# Editing a minibinder against a Sophophora MD-2-related lipid-recognition protein

How do you hold on to a greasy patch with positive charges around its edge? Hydrophobic side chains favor burial, while lysine and arginine need water or a polar partner. That is the problem posed by this site on an MD-2-related lipid-recognition domain-containing protein from Sophophora.

Target sequence: MKYLLWISLLFIGESHGYVRLTNLKCESYDKSFVVFPECRLKVLGRGIIGANIHVKLLKLPINRMVVRFITYRKLNGYHPFLFNVSEEHCRVLRYPNRLRVFYYFYTAFMPFSNINHTCPYNDDIYIRNCTLDDRMFAKVPLPKGSYKLTLEMDDGVVNWISIINIHFEIDVD

Starting binder, 82 residues: MEKKKAKVLSFELDKDGLAIIELDVEGEEEPIKILLFVQDEDDDGLIKSAMGFPFTKDIEPFQIDLGKPRKLEDIVGKIIEV

Modelled complex:
């Protein structure tokens, strides 16, 4: 019994050093629709950074939300890298498919949020102490480096309602 | 950034529903395993392109061109561009 606990602790420790959030910025372009009362990184423990976002929605209910998922890798400045996809969020939840990158990463933050259900949304959106879990990123082998994930949100009629920029580092040594 | 040909050796979904593909890539000595995500589909849900994330160190993620739109289960044995 004691050696089984030891083995478990060893394996838990192997994974936590691979991904780290480095910056988080939220910007509203239509303050009649959305504001961000909270958008910050929080130190949760040794080497563990969590994102905390409060999306205050002023035009409820939400039945349609287009999210554009754009990834960048930092070389000399940030350059587009791999993903530039748009998904209608409510449709993604209605027709789940883990082969789609947006849905796959969506399932990674659902446990930290109140958006673990299909539309409509009738309340603000909260993300609480969301970490880039090494178990989720361990299945997606990304090269070492600095990255930015941009989430552009609109309602399919009015573009550029808001943007969330998430910066993170991959360290795979 | 010149595309290479690769033969699809195997396809499987893991217990989490992730697509794992093994490729025999032109110019590589050993087959490589990748994690695959769908990028583009046609109106019938057939897959046109995808992104590959190699598990082999020092190989960068790459775009996969399936040629004709296909179902993923039908790609074993096919030559694709990476």
């Amino acid at each position: 019994m004691k050696y089984l606990l030891w083995i478990s602790l060893l394996f838990i420790g192997e994974s936590h050093g691979y991904v780290r959030l480095t910056n988080l910025k939220c910007e509203s372009y239509d303050k009649s629709f959305v504001v961000f009362p909270e958008c910050r990184l929080k130190v949760l423990g040794r080497g563990i950074i969590g994102a905390n976002i409060h999306v205050k929605l002023l035009k409820l209910p939400i039945n349609r939300m287009v999210v554009r998922f754009i990834t960048y890798r930092k070389l000399n400045g940030y350059h587009p890298f791999l993903f530039n996809v748009s998904e209608e969020h409510c449709r993604v939840l209605r027709y789940p498919n883990r082969l789609r990158v947006f849905y796959y990463f969506y399932t990674a933050f659902m446990p930290f949020s109140n958006i673990n259900h299909t539309c409509p949304y009738n309340d603000d959106i909260y993300i609480r102490n969301c970490t880039l879990d090494d178990r989720m990123f361990a299945k997606v082998p990304l090269p070492k480096g600095s990255y930015k994930l941009t989430l552009e949100m609109d309602d399919g009629v009015v573009n550029w309602i808001s943007i969330i920029n998430i910066h993170f580092e991959i360290d795979v040594d | 950034m010149e595309k290479k040909k690769a033969k699809v050796l195997s396809f499987e979904l893991d217990k989490d529903g992730l697509a794992i593909i093994e490729l025999d890539v032109e110019g590589e000595e050993e087959p490589i395993k990748i994690l695959l995500f769908v990028q583009d589909e046609d109106d019938d849900g057939l897959i046109k392109s995808a992104m590959g994330f190699p598990f082999t160190k020092d190989i960068e993620p790459f775009q996969i061109d399936l040629g004709k739109p296909r179902k993923l289960e039908d790609i074993v044995g096919k030559i694709i561009e990476v």

All structures and effects on binding here are computed estimates, not measurements.

Initially, the binder's Phe37 rests against the target's Val101, Tyr104 and Val140, while its Met51 and Phe53 cover the target's Leu82 and Phe83. Binder Asp14 and Asp16 form salt bridges with target Lys139, as do Glu41 with target Arg100 and Glu60 with target Arg73.

## Round 1: Position 39

In silico, glutamine 39 to leucine should raise affinity for the target. On the binder's third strand, glutamine only grazes the target's Leu82, whereas leucine packs against its Phe83. A hydrocarbon side chain probably suits that aromatic neighbor better than an amide does. Although binder Glu60 loses contact with target Pro143, this becomes the running best.

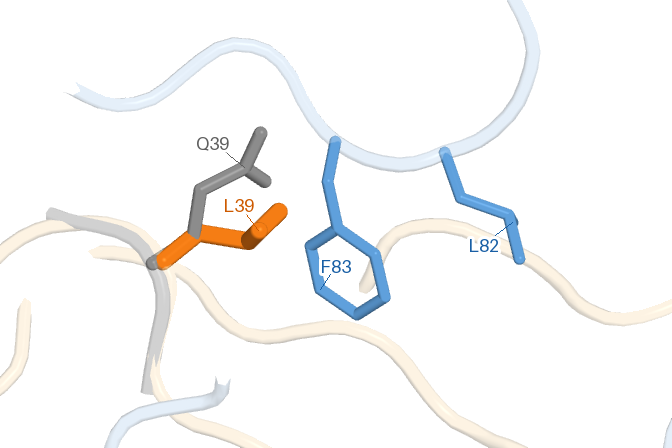
Glutamine 39 to leucine near target Leu82 and Phe83, with the old side chain gray, the new one orange and target residues blue. In every panel, a dashed line is a polar contact in that particular model; a bond that most other predictions lack is treated as absent in the text.

## Round 2: Positions 35, 38 and 39

From what the model says, combining leucine 35 to histidine, valine 38 to isoleucine and leucine 39 to phenylalanine likely enhances binding. All lie on the third strand. Position 35 trades the target's Val140 for its Lys139. Ile38 keeps a backbone hydrogen bond to target Leu99, adds another to Val101, and packs against Leu99 and Arg100. Phe39 reaches target Val85 and Val101 as well as Phe83.

The extra backbone pairing and burial may outweigh losing the salt bridge from binder Glu60, but no single edit can take the credit. All three carry forward.

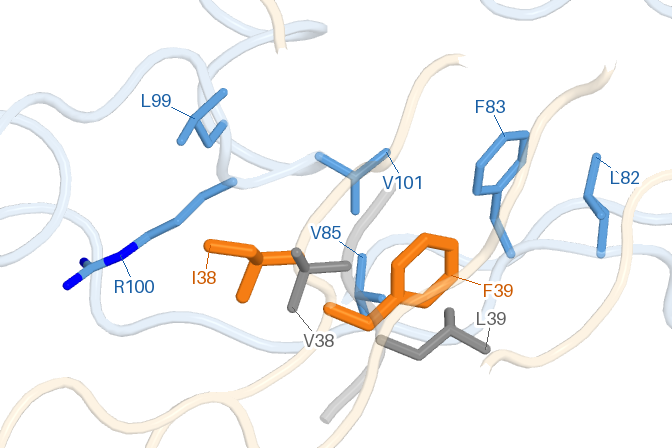
Valine 38 to isoleucine and leucine 39 to phenylalanine, with target Phe83, Val85, Leu99, Arg100 and Val101.

## Round 3: Position 37

Against the target, phenylalanine 37 to aspartate makes for a much worse binder in prediction. The ring on the third strand lies against the target's Val101, Tyr104, Lys139 and Val140; with aspartate, no reliable complex emerges. Burying a carboxylate among mostly hydrophobic neighbors is presumably too costly, even near a lysine. Phe37 stays.

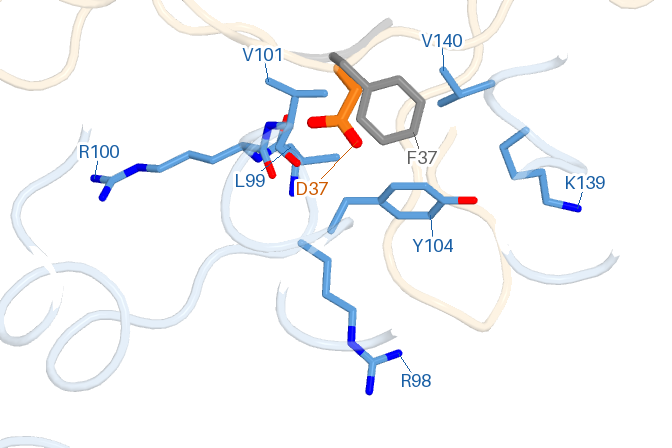
Phenylalanine 37 to aspartate, overlaid on the earlier pose beside target Val101, Tyr104, Lys139 and Val140.

## Round 4: Position 57

Here's what lysine 57 to valine does to this binder: it sharply lowers predicted affinity. The loop lysine only brushes the target's Asp173, while valine settles against its Pro141 and Leu142. Binder Phe37 also loses contact with target Lys139. These contacts don't explain so large a drop, and the edit is discarded.

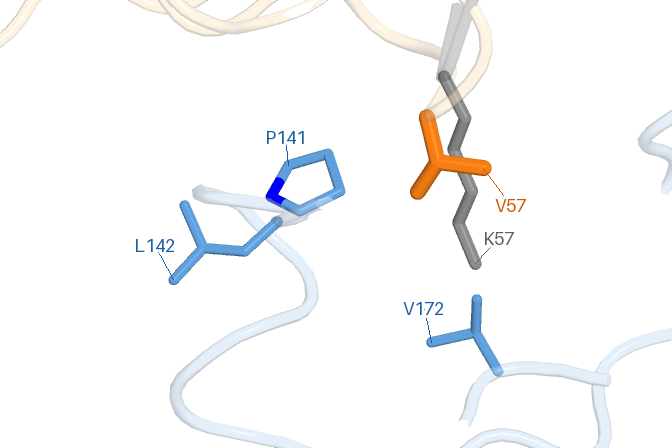
Lysine 57 to valine near target Pro141 and Leu142, with the old binder overlaid on the new pose.

## Round 5: Position 39

With phenylalanine 39 to leucine in place, the binder is predicted to outperform the running best. Leucine keeps the target's Phe83 and Val85 and swaps its Val101 for Phe102. Elsewhere, binder His35 gains a hydrogen bond to the backbone of target Lys139, Met51 regains target Phe83, and Glu60 recovers its salt bridge, though Phe37 and Phe53 each shed a contact.

The smaller side chain may let the whole interface seat better. This reversal carries forward, and suggests that round 2's gain came from His35, Ile38 or both.

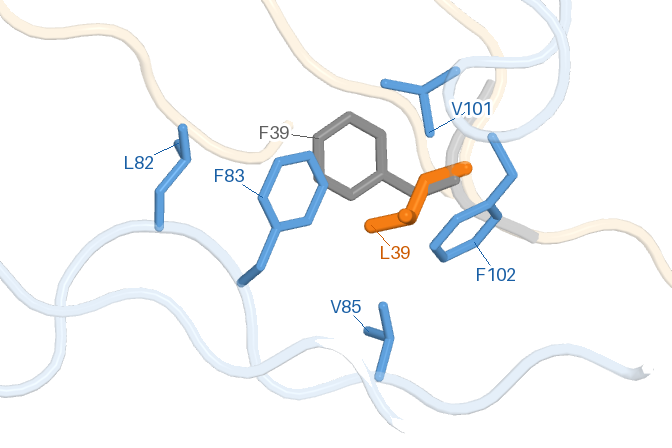
Phenylalanine 39 to leucine among target Phe83, Val85, Val101 and Phe102.

## Round 6: Positions 14, 37 and 57

In silico, aspartate 14 to arginine, phenylalanine 37 to leucine and lysine 57 to glutamate together should greatly lower affinity. The variant has no dependable placement on the target. Arginine on the first strand replaces the acid paired with target Lys139, so repulsion is plausible. But the set also shrinks a central hydrophobic side chain and reverses a lightly contacting loop charge, so the cause is unresolved. None is kept.

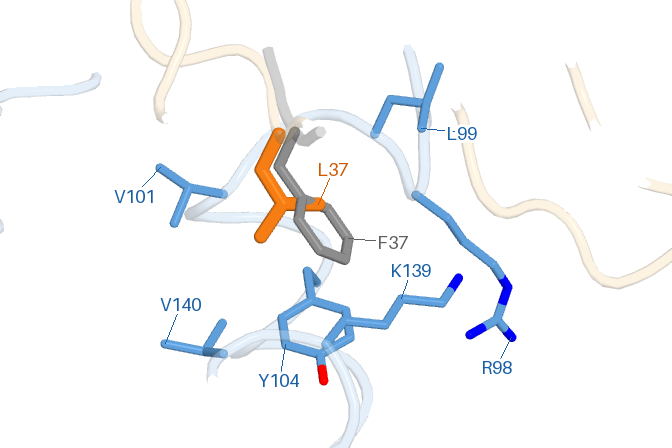
Phenylalanine 37 to leucine, with target Val101, Tyr104 and Val140.

## Round 7: Positions 37, 40 and 51

From what the model says, combining phenylalanine 37 to leucine, aspartate 40 to glutamate and methionine 51 to isoleucine likely has little effect on binding. Leu37 retains the ring's target partners and adds Leu99. Neither acid at 40 makes a lasting contact. On the fourth strand, Ile51 holds target Leu82 and Phe83 but loses Val101. Each edit preserves chemical character, which may explain the tie. The running best stands.

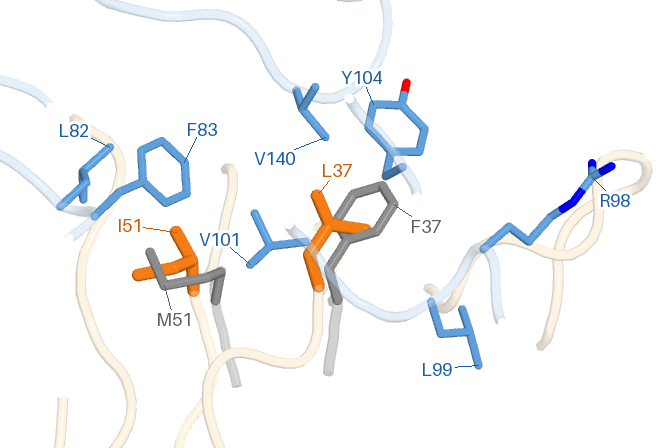
Phenylalanine 37 to leucine and methionine 51 to isoleucine, with target Leu82, Phe83, Leu99, Val101 and Tyr104.

## Round 8: Positions 16, 19 and 72

Against the target, aspartate 16 to leucine, alanine 19 to glutamine and leucine 72 to asparagine make for a far worse predicted binder. No convincing docking remains. In its loop, binder Asp16 has a backbone hydrogen bond to target Arg98 and a salt bridge to Lys139, and leucine cannot supply that charge. The other two positions only skim target Leu99, but changing them could disturb the binder's fold. All three edits are dropped, with no culprit isolated.

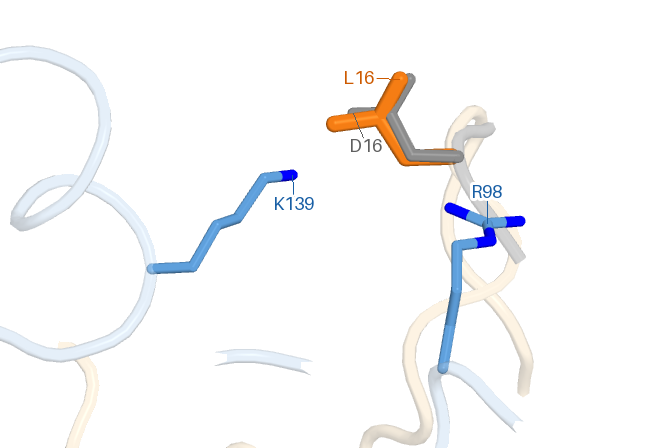
Aspartate 16 to leucine, overlaid on the earlier pose beside target Arg98 and Lys139.

## Round 9: Position 37

Here's what phenylalanine 37 to leucine does on its own: it lowers predicted affinity. Leucine again touches the target's Leu99, Val101, Tyr104 and Val140, while binder Pro61 loses target Leu142. The broad ring probably fills this space better, so Phe37 stays. The accompanying edits in round 7 may have offset this cost, though the contacts don't show how.

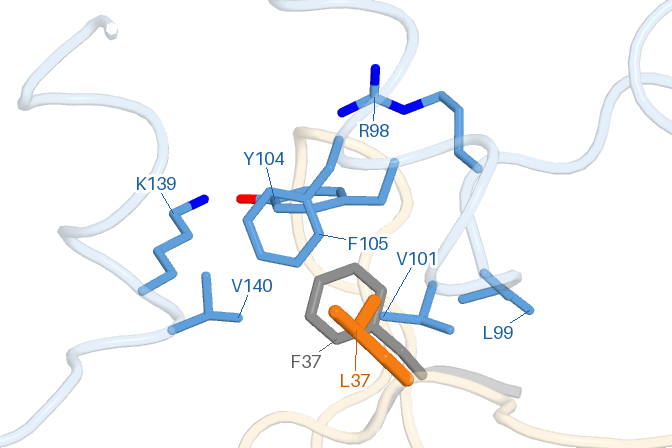
Phenylalanine 37 to leucine beside target Leu99, Val101, Tyr104 and Val140.

## Round 10: Position 41

With glutamate 41 to valine in place, the binder is expected to fall far short of the running best. This third-strand residue goes from a salt bridge with the target's Arg100 to a glancing touch. Binder Leu39, Pro61 and Gln63 lose contacts too. Valine offers arginine neither charge nor hydrogen bonding, which may loosen the wider interface. The edit is rejected.

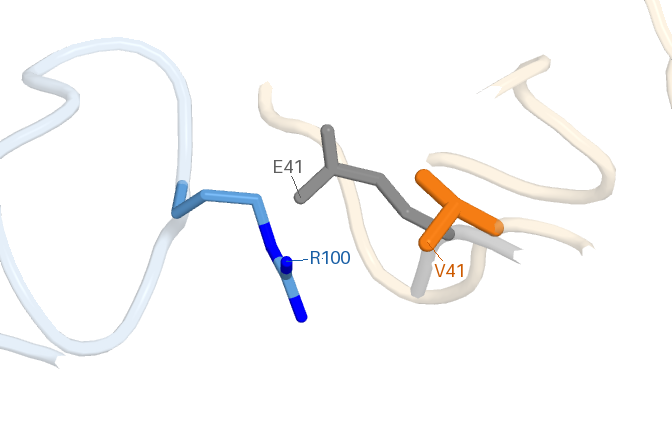
Glutamate 41 to valine next to target Arg100.

## Round 11: Position 39

In silico, leucine 39 to proline should lower affinity sharply. Proline keeps the target's Val85 but loses Phe83 and Phe102. Binder His35's hydrogen bond and Glu41's salt bridge also disappear, despite some added packing by Phe37 and Phe53. Proline has little reach and fits poorly in strands, so it probably distorts this stretch. Leu39 stays.

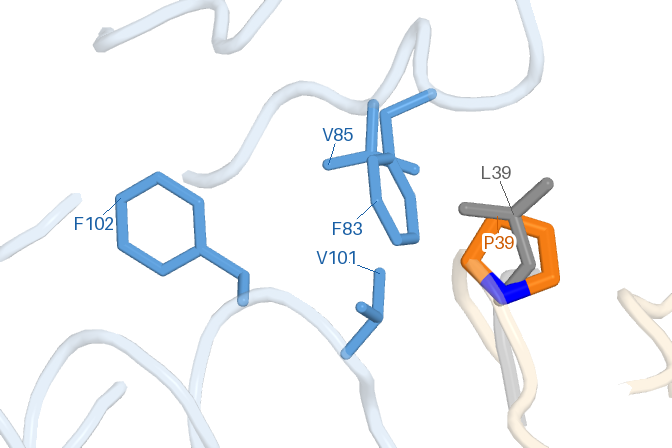
Leucine 39 to proline among target Phe83, Val85 and Phe102.

## Round 12: Position 41

From what the model says, glutamate 41 to asparagine likely diminishes binding. The salt bridge to the target's Arg100 becomes a hydrogen bond. The loss is milder than with valine, suggesting that a neutral polar partner replaces part of what the acid provides. Glu41 is retained.

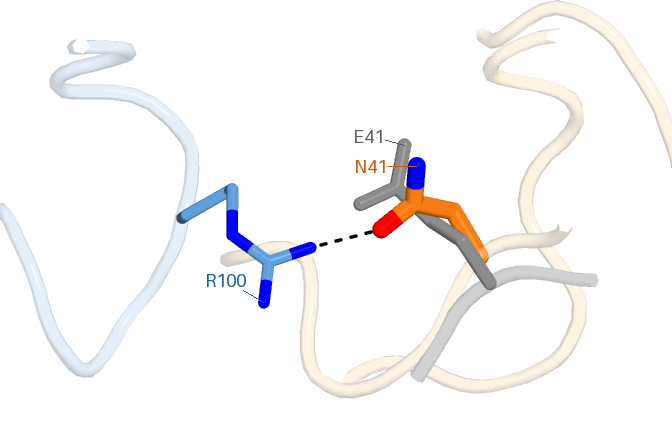
Glutamate 41 to asparagine next to target Arg100.

## Round 13: Positions 16, 38 and 53

Against the target, aspartate 16 to glutamate, isoleucine 38 to alanine and phenylalanine 53 to proline make for a much worse modelled binder. No trustworthy complex forms. Glu16 preserves the charge, but Ala38 removes bulk that lay against target Leu99 and Arg100. Pro53 replaces a ring covering target Leu82 and Val140 and may disrupt the fourth strand. Their effects cannot be separated, and none carries forward.

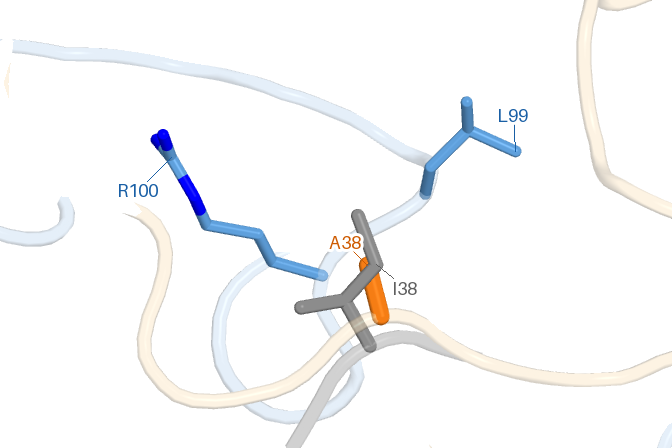
Isoleucine 38 to alanine, overlaid on the earlier pose beside target Leu99 and Arg100.

## Round 14: Position 60

Here's what glutamate 60 to glutamine does to this binder: it keeps predicted affinity about unchanged. The loop residue trades its salt bridge with the target's Arg73 for a hydrogen bond, keeping Phe81 and losing Pro143. Charge seems less important here than at position 41. The running best keeps Glu60.

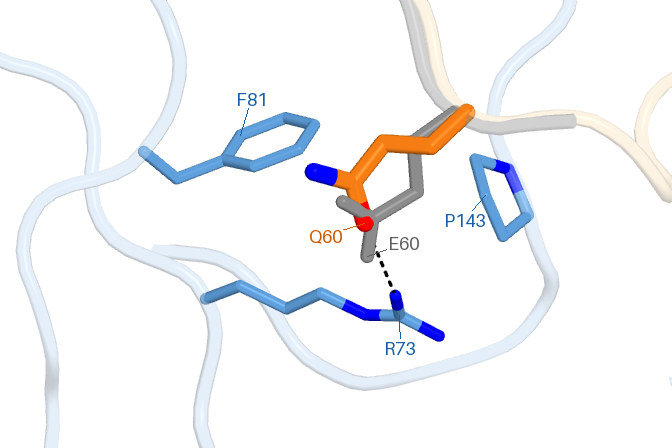
Glutamate 60 to glutamine, with target Arg73, Phe81 and Pro143.

## Round 15: Positions 16, 17 and 39

With aspartate 16 to glutamate, glycine 17 to alanine and leucine 39 to arginine in place, the binder is predicted to trail the running best by a wide margin. Glu16 preserves the links to target Arg98 and Lys139, and position 17 still only skirts Arg98 and Leu99. Arg39 gives up leucine's packing and just grazes target Leu82 and Val85, while binder His35 and Gln63 lose hydrogen bonds. A charge in this hydrophobic spot is the likeliest cause, though it is not tested alone. The set is discarded.

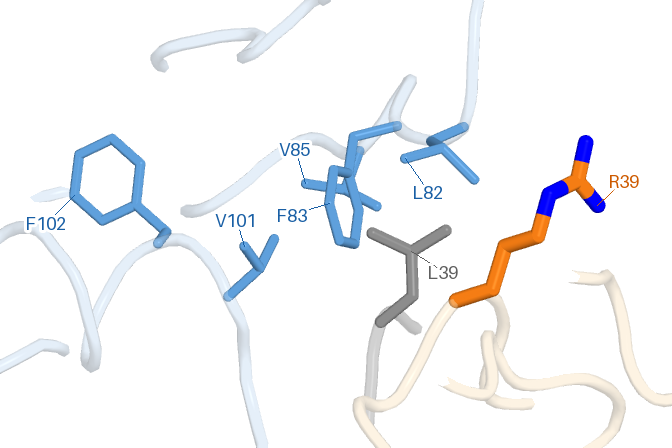
Leucine 39 to arginine among target Leu82, Phe83, Val85 and Phe102.

## What this target wants

The best design comes from round 5 and carries leucine 35 to histidine, valine 38 to isoleucine and glutamine 39 to leucine. It is predicted to bind far better than the start, with a confidently modelled interface.

Final binder: MEKKKAKVLSFELDKDGLAIIELDVEGEEEPIKIHLFILDEDDDGLIKSAMGFPFTKDIEPFQIDLGKPRKLEDIVGKIIEV

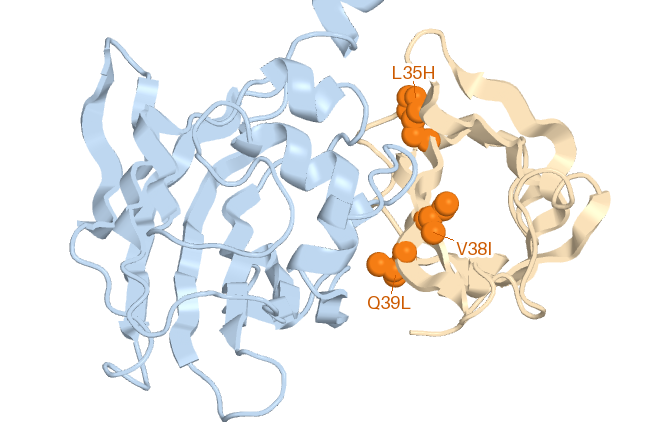
The final complex, with the target pale blue, the binder pale orange and side chains that differ from the start as orange spheres.

The predictions favor a hydrophobic, backbone-paired third strand. Keep an aromatic ring at binder position 37 against target Val101, Tyr104 and Val140, and leucine at 39 against Phe83, Val85 and Phe102. His35 and Ile38 are supported as a pair. Hydrophobic residues at 51 and 53 cover target Leu82, though neither is tested alone.

Around that core, they favor an acid at 41 for target Arg100, while 60 accepts an acid or an amide. Acids at 14 and 16 facing target Lys139 look worth keeping, on evidence from combined edits only. Avoid charge in the hydrophobic patch, proline in the contacting strands, and valine at 57, where added packing comes with much weaker predicted binding.